A helical minibinder against Arabidopsis pectinesterase inhibitor 6

The starting design was a 63-residue minibinder that laid two helices against the helical surface of pectinesterase inhibitor 6 from Arabidopsis thaliana. Every structure and binding verdict here was computed, not measured.

Target: STGSNINTNDIVTQYSTYVRNACNVTRYNRLCVRTLWPFAIVARNNTSKWARASVAVTITDTKRVLRLLLKTQRSAVGESERIALSDCRELFVDSLDNLYKSLAVLRTLNADEFQRQISDLATWLSAALTDDDTCLDGFEETSSRTRTVRMVRRKATKCMRLCSNALALLKKLAFDGL

Starting design: MEEQLKNAYKGFKLIRKKLIKKIKKAIKSKDKNDDKIEDLLDSLEYLVEVFKEYVRDIIEDNK

Binder helix 1 leaned mainly on target W37. Helix 2 set Y46 among target T35, V57, T60 and D61, with acidic residues on either side pairing with the target's lysines and arginines. All edits were to the binder, each mutant being built on and compared with the best so far, the working design.

1. L14F, I15L, Y54K and N62Y came together. L14 had touched target I11, I15 target W37 and P38, and Y54 target F39, V42 and K49; N62 had no steady partner. Grafting these onto the starting design loosened its predicted grip. K54 kept only target V42 and L15 made glancing contact, so thinner packing may have been responsible.

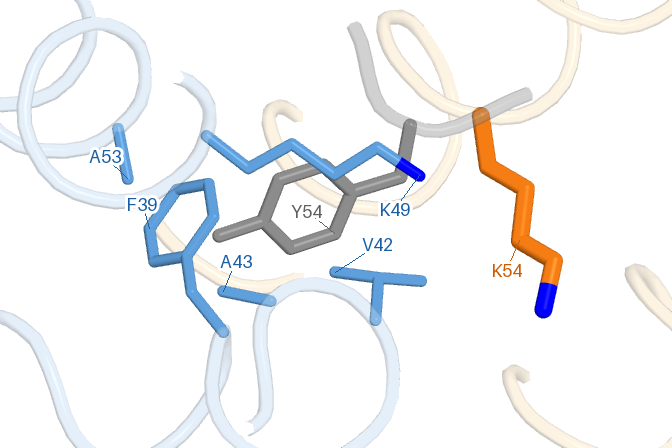
Y54K beside target F39, V42, A43, K49 and A53, with the old side chain gray, the new one orange and target residues blue. In every panel, a dashed line is a polar contact in that particular model; the discussion ignores those that don't recur across predictions.

2. G11D, at a glycine that grazed target I41, was paired with Y54K, again removing the ring beside target F39. Predicted affinity fell. D11 settled against target I41, but that apparently did not offset the tyrosine's lost packing and its hydrogen bond to the target K49 backbone.

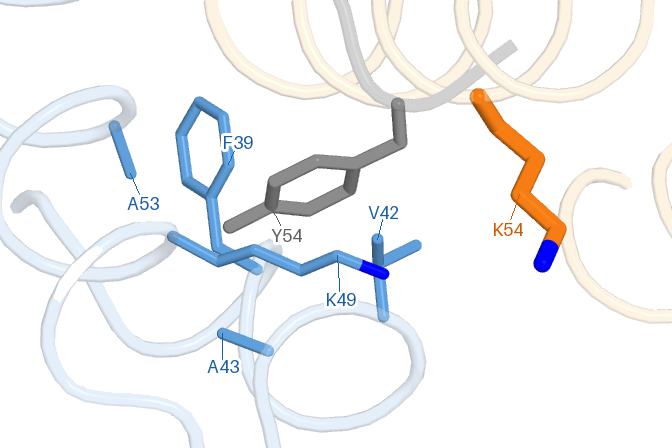
Y54K with target F39, V42 and K49.

3. G11D, L14F and Y54K revisited the sites facing target I41, I11 and F39, joined by S43N, where serine had brushed target R34. My read of the prediction: probably a gain in affinity. D11 and F14 met target I41, while N43 reached target P38 and hydrogen-bonded to the R34 backbone. Asparagine's longer reach may have helped, despite K54 lying near the like-charged target K49, but no edit was isolated. All four entered the working design.

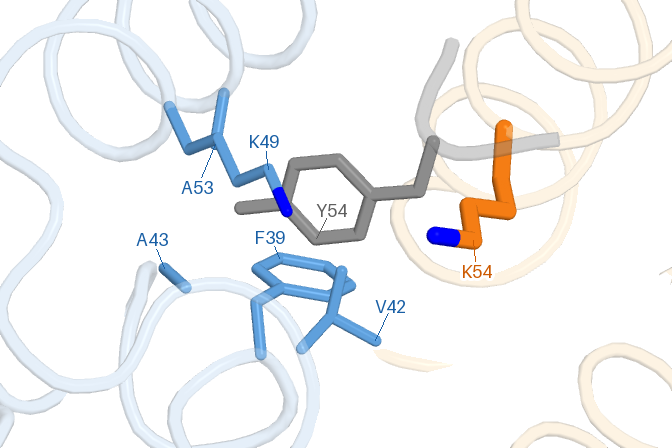
Y54K among target F39, V42, K49 and A53.

4. K32I changed a loop lysine with no lasting target contact. With it, the binder gripped the modelled target worse. I32 found no partner either, and elsewhere binder E53 lost its salt bridge to target R52. Local contacts did not explain the result.

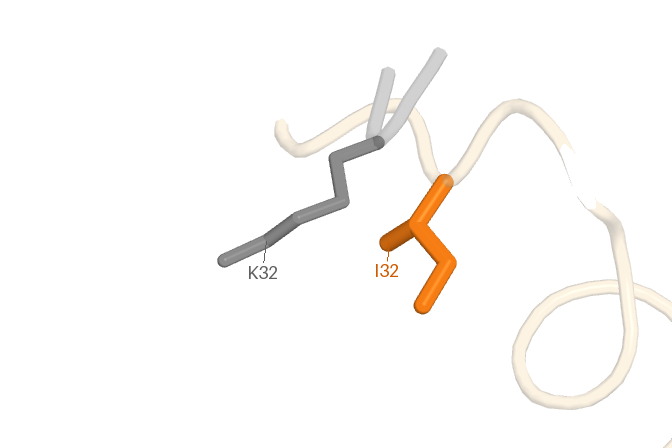
K32I, with no target residue near enough to draw.

5. D39G removed an aspartate that lay against target R34 and formed a salt bridge with it. Grafting it onto the working design loosened the computed grip. Glycine made no steady contact; the lost charge pair and glycine's poor helix propensity were both plausible costs.

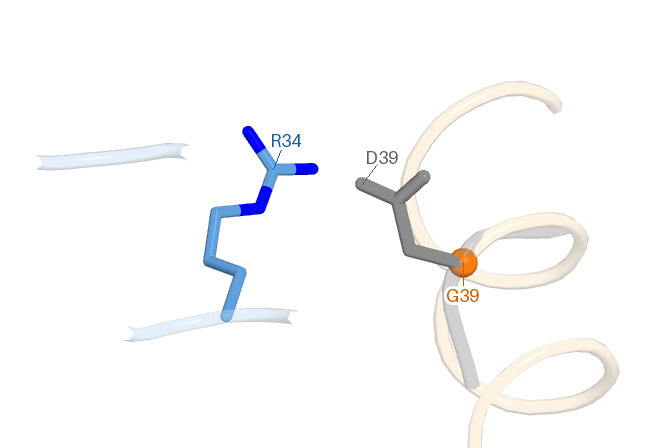
D39G beside target R34.

6. The binder was modified through K18L, at a lysine resting on target W37, and K32V, in the loop clear of the target. Its predicted affinity fell. L18 touched target V12 and W37, but binder N43 lost its hold on target R34 and P38. Given mutant 4, I suspected the branched, hydrophobic loop residue.

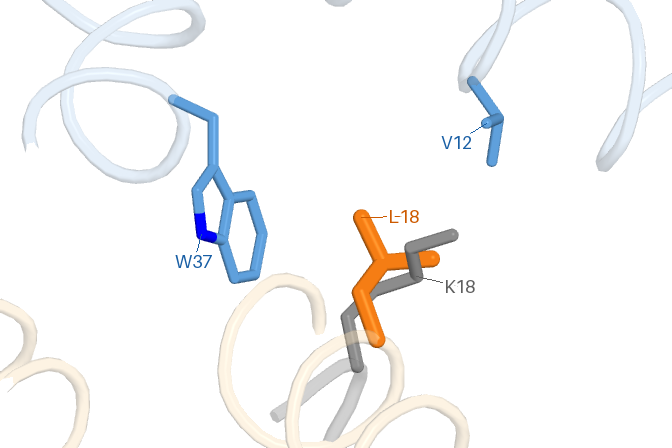
K18L with target V12 and W37.

7. I15A, D39N, N43K and Y46E replaced side chains touching target R34, P38 and I41, along with the tyrosine hydrogen-bonded to target D61 and K158. My read: probably no real difference in predicted affinity. None of the new residues held a contact and the binder sat differently, so the tie said little about their roles in the original arrangement. The edits were not kept.

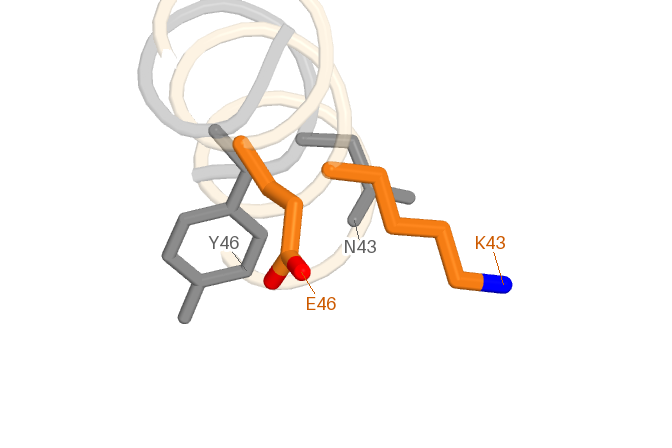
Y46E and N43K, with the old binder overlaid on the new pose and no target residue within drawing range.

8. N43S took away the asparagine contacting target R34 and P38, and R56F replaced an arginine lying against target R107. With both, the predicted grip was about the same, and the working design stood. S43 only skimmed the target, while F56 met target R107 without charge repulsion. A loss and a gain may have cancelled.

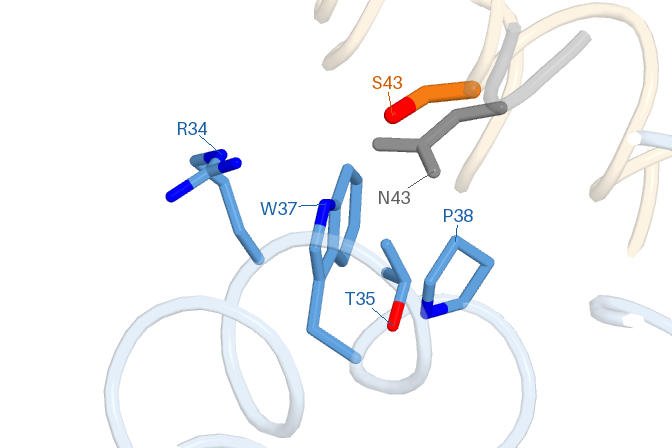
N43S near target R34, T35, W37 and P38.

9. N43L altered the same contact with target R34 and P38, and E53P replaced a glutamate bridging target R52 and R107. Grafting them on loosened the predicted grip severely. No reliable binding arrangement emerged. Proline probably disturbed helix 2 besides removing the charge, though its effect was not separated from leucine's.

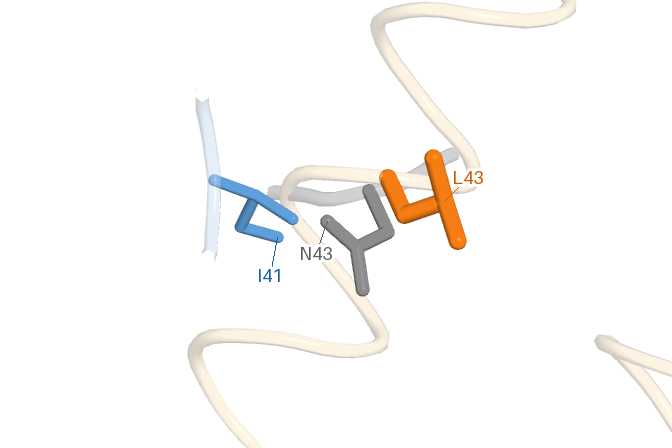
N43L near target I41, with the old binder overlaid on the new pose.

10. E38H, N43V, E45D and Y46H all altered helix 2. E38 had paired with target R154 and K155, N43 with target R34, E45 with target R64, and Y46 with target D61 and K158. Computed affinity fell sharply. The binder docked differently, with H46 hydrogen-bonded to target T60 and V43 against target P38. Losing the salt bridges at positions 38 and 45 likely contributed.

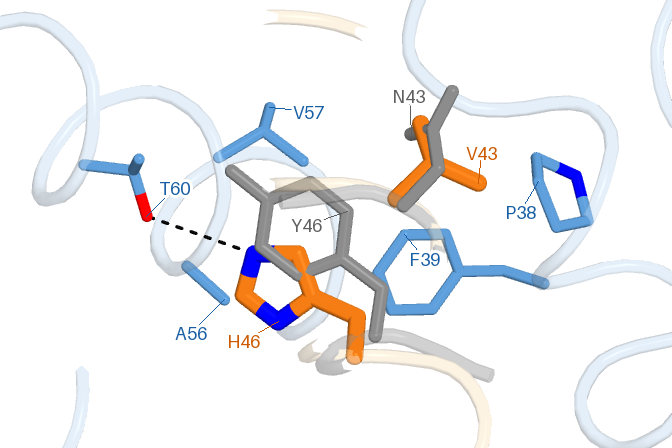
Y46H and N43V near target P38, F39, A56 and T60, with the old binder overlaid on the new pose.

11. Y46H alone replaced the tyrosine nestled among target T35, F39, V57, T60 and D61. My read of the model: probably a large loss in affinity. Histidine retained target F39, V57 and T60 but lost the hydrogen bonds to D61 and K158, and the binder shifted. The smaller ring apparently could not both fill the site and reach those polar partners.

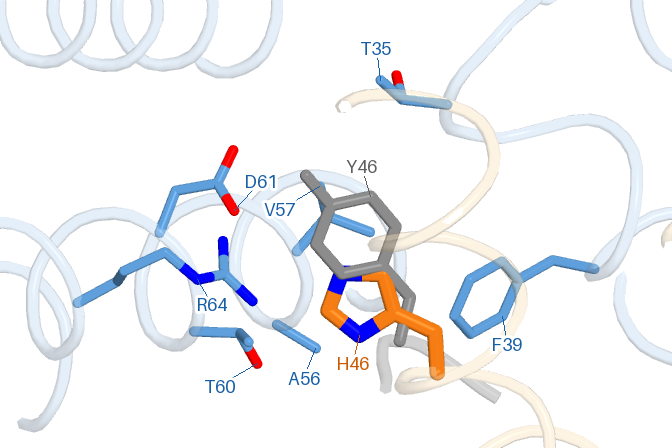
Y46H among target T35, F39, V57, T60 and D61.

12. K18L and L19I changed neighbors that both rested on target W37. With them, the binder was predicted to grip better. Both kept that contact, L18 added target V12, and binder F14 moved onto target I11 and Y15. A more continuous hydrophobic face probably suited this patch, which strengthened my suspicion of K32V in mutant 6. Both edits were carried forward.

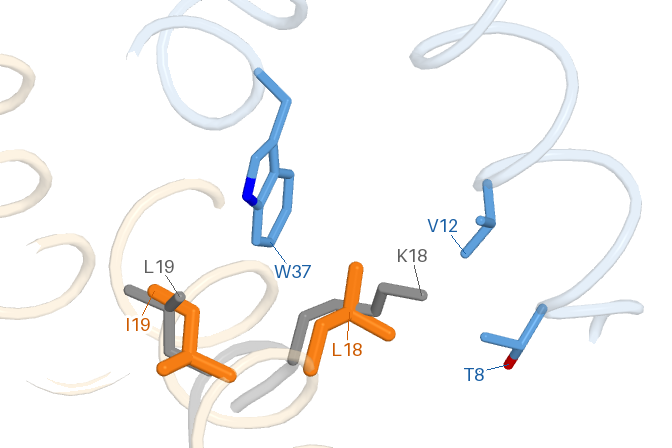
K18L and L19I with target T8, V12 and W37.

13. D11I, D42Y, E49H and V50K were combined. D11 had touched target I41, D42 had bridged target R64 and K158, E49 had grazed target F39 and T60, and V50 had covered target P38 and F39. Grafting these on greatly loosened the predicted grip and left the binder's placement uncertain. Removing salt bridges while putting a charge on a nonpolar patch was a plausible cause.

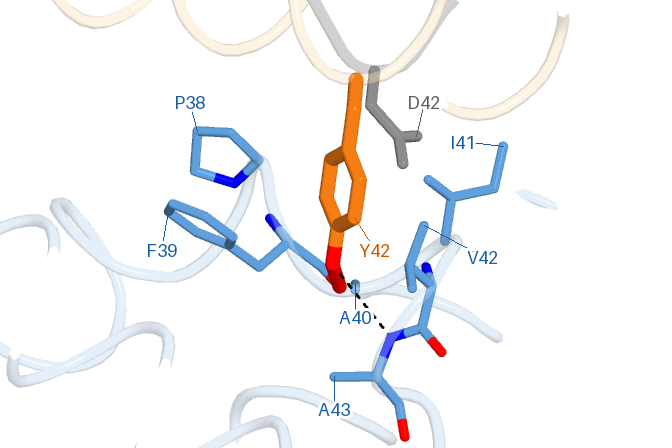
D42Y near target P38, F39, I41 and V42, with the old binder overlaid on the new pose.

14. The binder was modified through D11P, K22M, E49H and V50F. D11 had contacted target I41 and V50 target P38 and F39, while K22 and E49 scarcely reached the target. Predicted affinity held steady, and nothing was kept. P11 met target I41 and V42, M22 target T8 and W37, and F50 target F39 and A53. Losses elsewhere, including binder L18 leaving target V12, may have offset this packing.

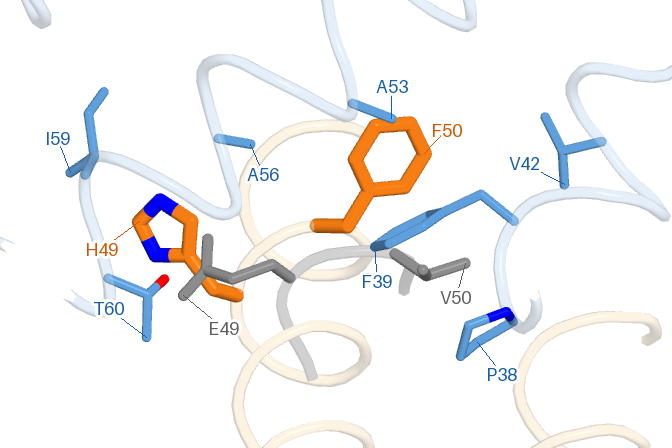
V50F and E49H with target P38, F39, A53, A56 and T60.

15. N7Q changed a residue without a steady partner, while D11E, L18I and D39G changed those touching, respectively, target I41, V12 with W37, and R34. My read: probably no real change in computed affinity, so the working design stayed. E11 and I18 made only faint contact, and G39 none. A new salt bridge from binder D35 to target R154 perhaps covered the cost seen with D39G alone.

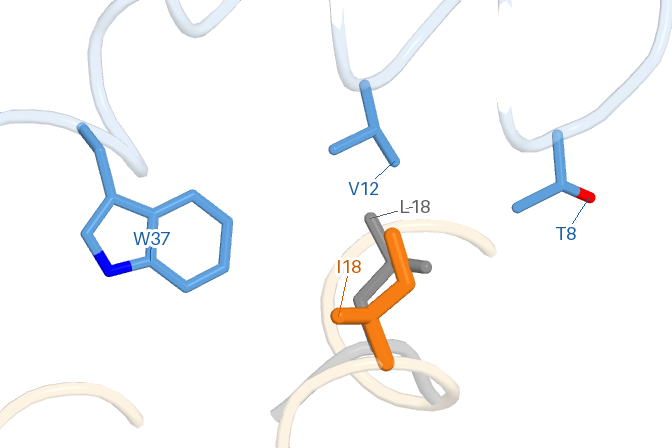
L18I beside target T8, V12 and W37.

16. D11A and I15S shortened side chains touching target Y15, W37, P38 and I41, while N43W and Y46E replaced those hydrogen-bonded to target R34, W37, D61 and K158. With these, the predicted grip was far worse. The model could not place the binder convincingly, perhaps because both helices lost their fit at once.

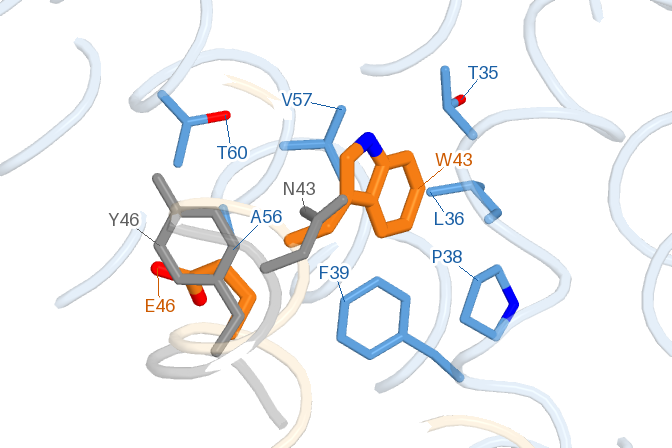
Y46E and N43W near target T35, P38, F39, V57 and T60, with the old binder overlaid on the new pose.

17. N43H replaced the asparagine bonded to target R34 and W37, and R56Q the arginine against target R107. Grafting the pair on loosened the computed grip drastically. H43 preserved asparagine's contacts, whereas Q56 left target R107 and merely brushed R52. Helix 1 also lost packing against target Y15, W37 and P38. Those losses may have mattered, but did not clearly explain so large a drop.

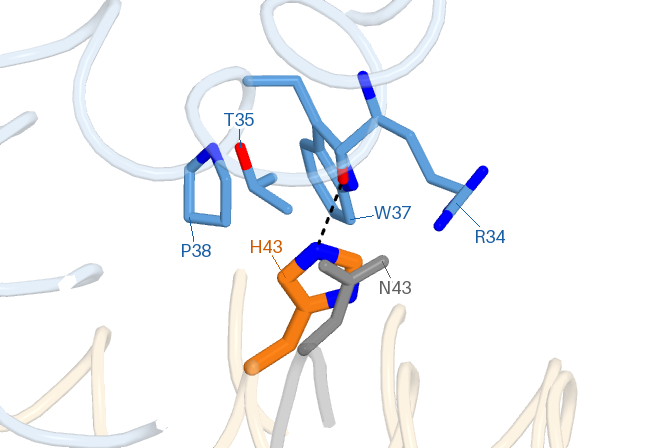
N43H with target R34, T35, W37 and P38.

18. The binder was modified through R56F alone, at the arginine lying against target R107. Its predicted affinity rose, and the edit was kept. F56 preserved the packing without the repulsion, possibly adding a cation–π attraction, and binder E53 gained a backbone hydrogen bond with target R52. Binder N43 lost its hydrogen bonds, suggesting they were dispensable.

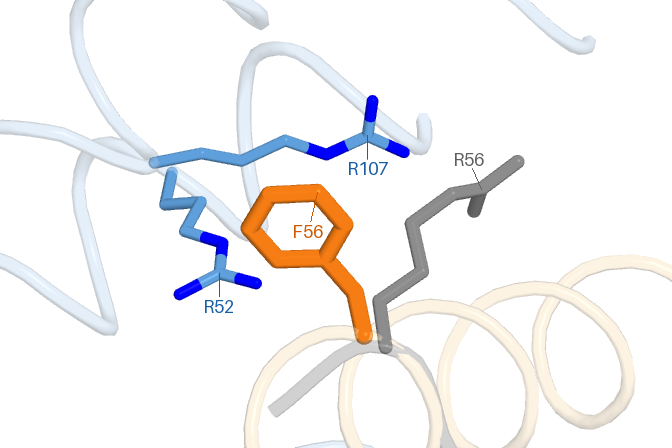
R56F beside target R52 and R107.

19. E38K, N43W, Y46E and E49D came together. E38 had paired with target R154 and K155, N43 had touched target W37 and P38, Y46 had bonded to target D61 and K158, and E49 had made only marginal contact. My read of the prediction: probably a large loss in affinity. No dependable docking remained. In the old arrangement, K38 would have faced positive charges and E46 target D61, so repulsion was a likely contributor.

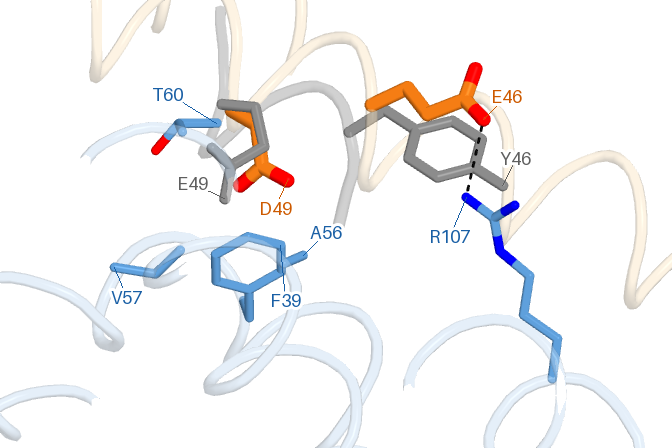
Y46E and E49D near target F39, V57, T60 and R107, with the old binder overlaid on the new pose.

The best design overall was mutant 18, carrying G11D, L14F, K18L, L19I, S43N, Y54K and R56F. It was predicted to bind far better than the start, with a confidently modelled interface.

Final design: MEEQLKNAYKDFKFIRKLIIKKIKKAIKSKDKNDDKIEDLLDNLEYLVEVFKEKVFDIIEDNK

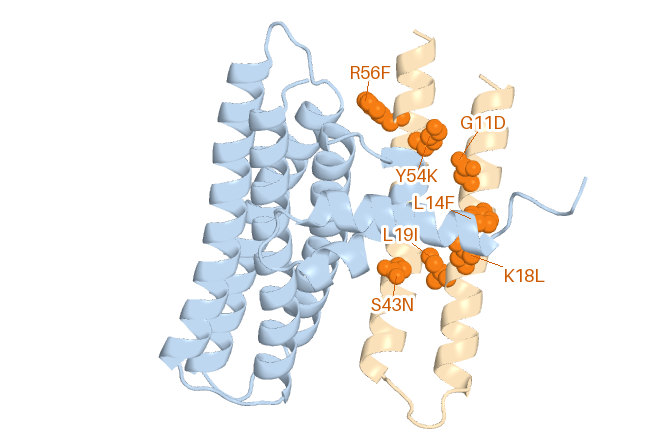
The final complex, with the target pale blue, the binder pale orange and side chains differing from the start as orange spheres.

The predictions favored tyrosine at binder position 46, filling the site by target T35, V57 and T60 and hydrogen-bonding to D61 and K158. Around it they favored an acidic helix 2: E38 for target R154 and K155, D39 for target R34, D42 and E45 for target R64, and E53 and D57 for target R52 and its basic neighbors. Opposite target R107, phenylalanine at position 56 fared better than arginine.

On helix 1 they favored hydrophobic side chains at positions 14, 15, 18 and 19, covering target I11, V12, Y15 and W37, although that evidence came from combined edits. Binder N43 and V50 supplied compact, uncharged contacts around target P38.

The predictions argued against histidine at 46, glycine at 39 without compensation, and branched hydrophobic residues at loop position 32. Less certainly, since they appeared only in combinations, they also disfavored proline at 53, lysine at 50, bulky rings at 43 and giving up the acids at 38 or 42.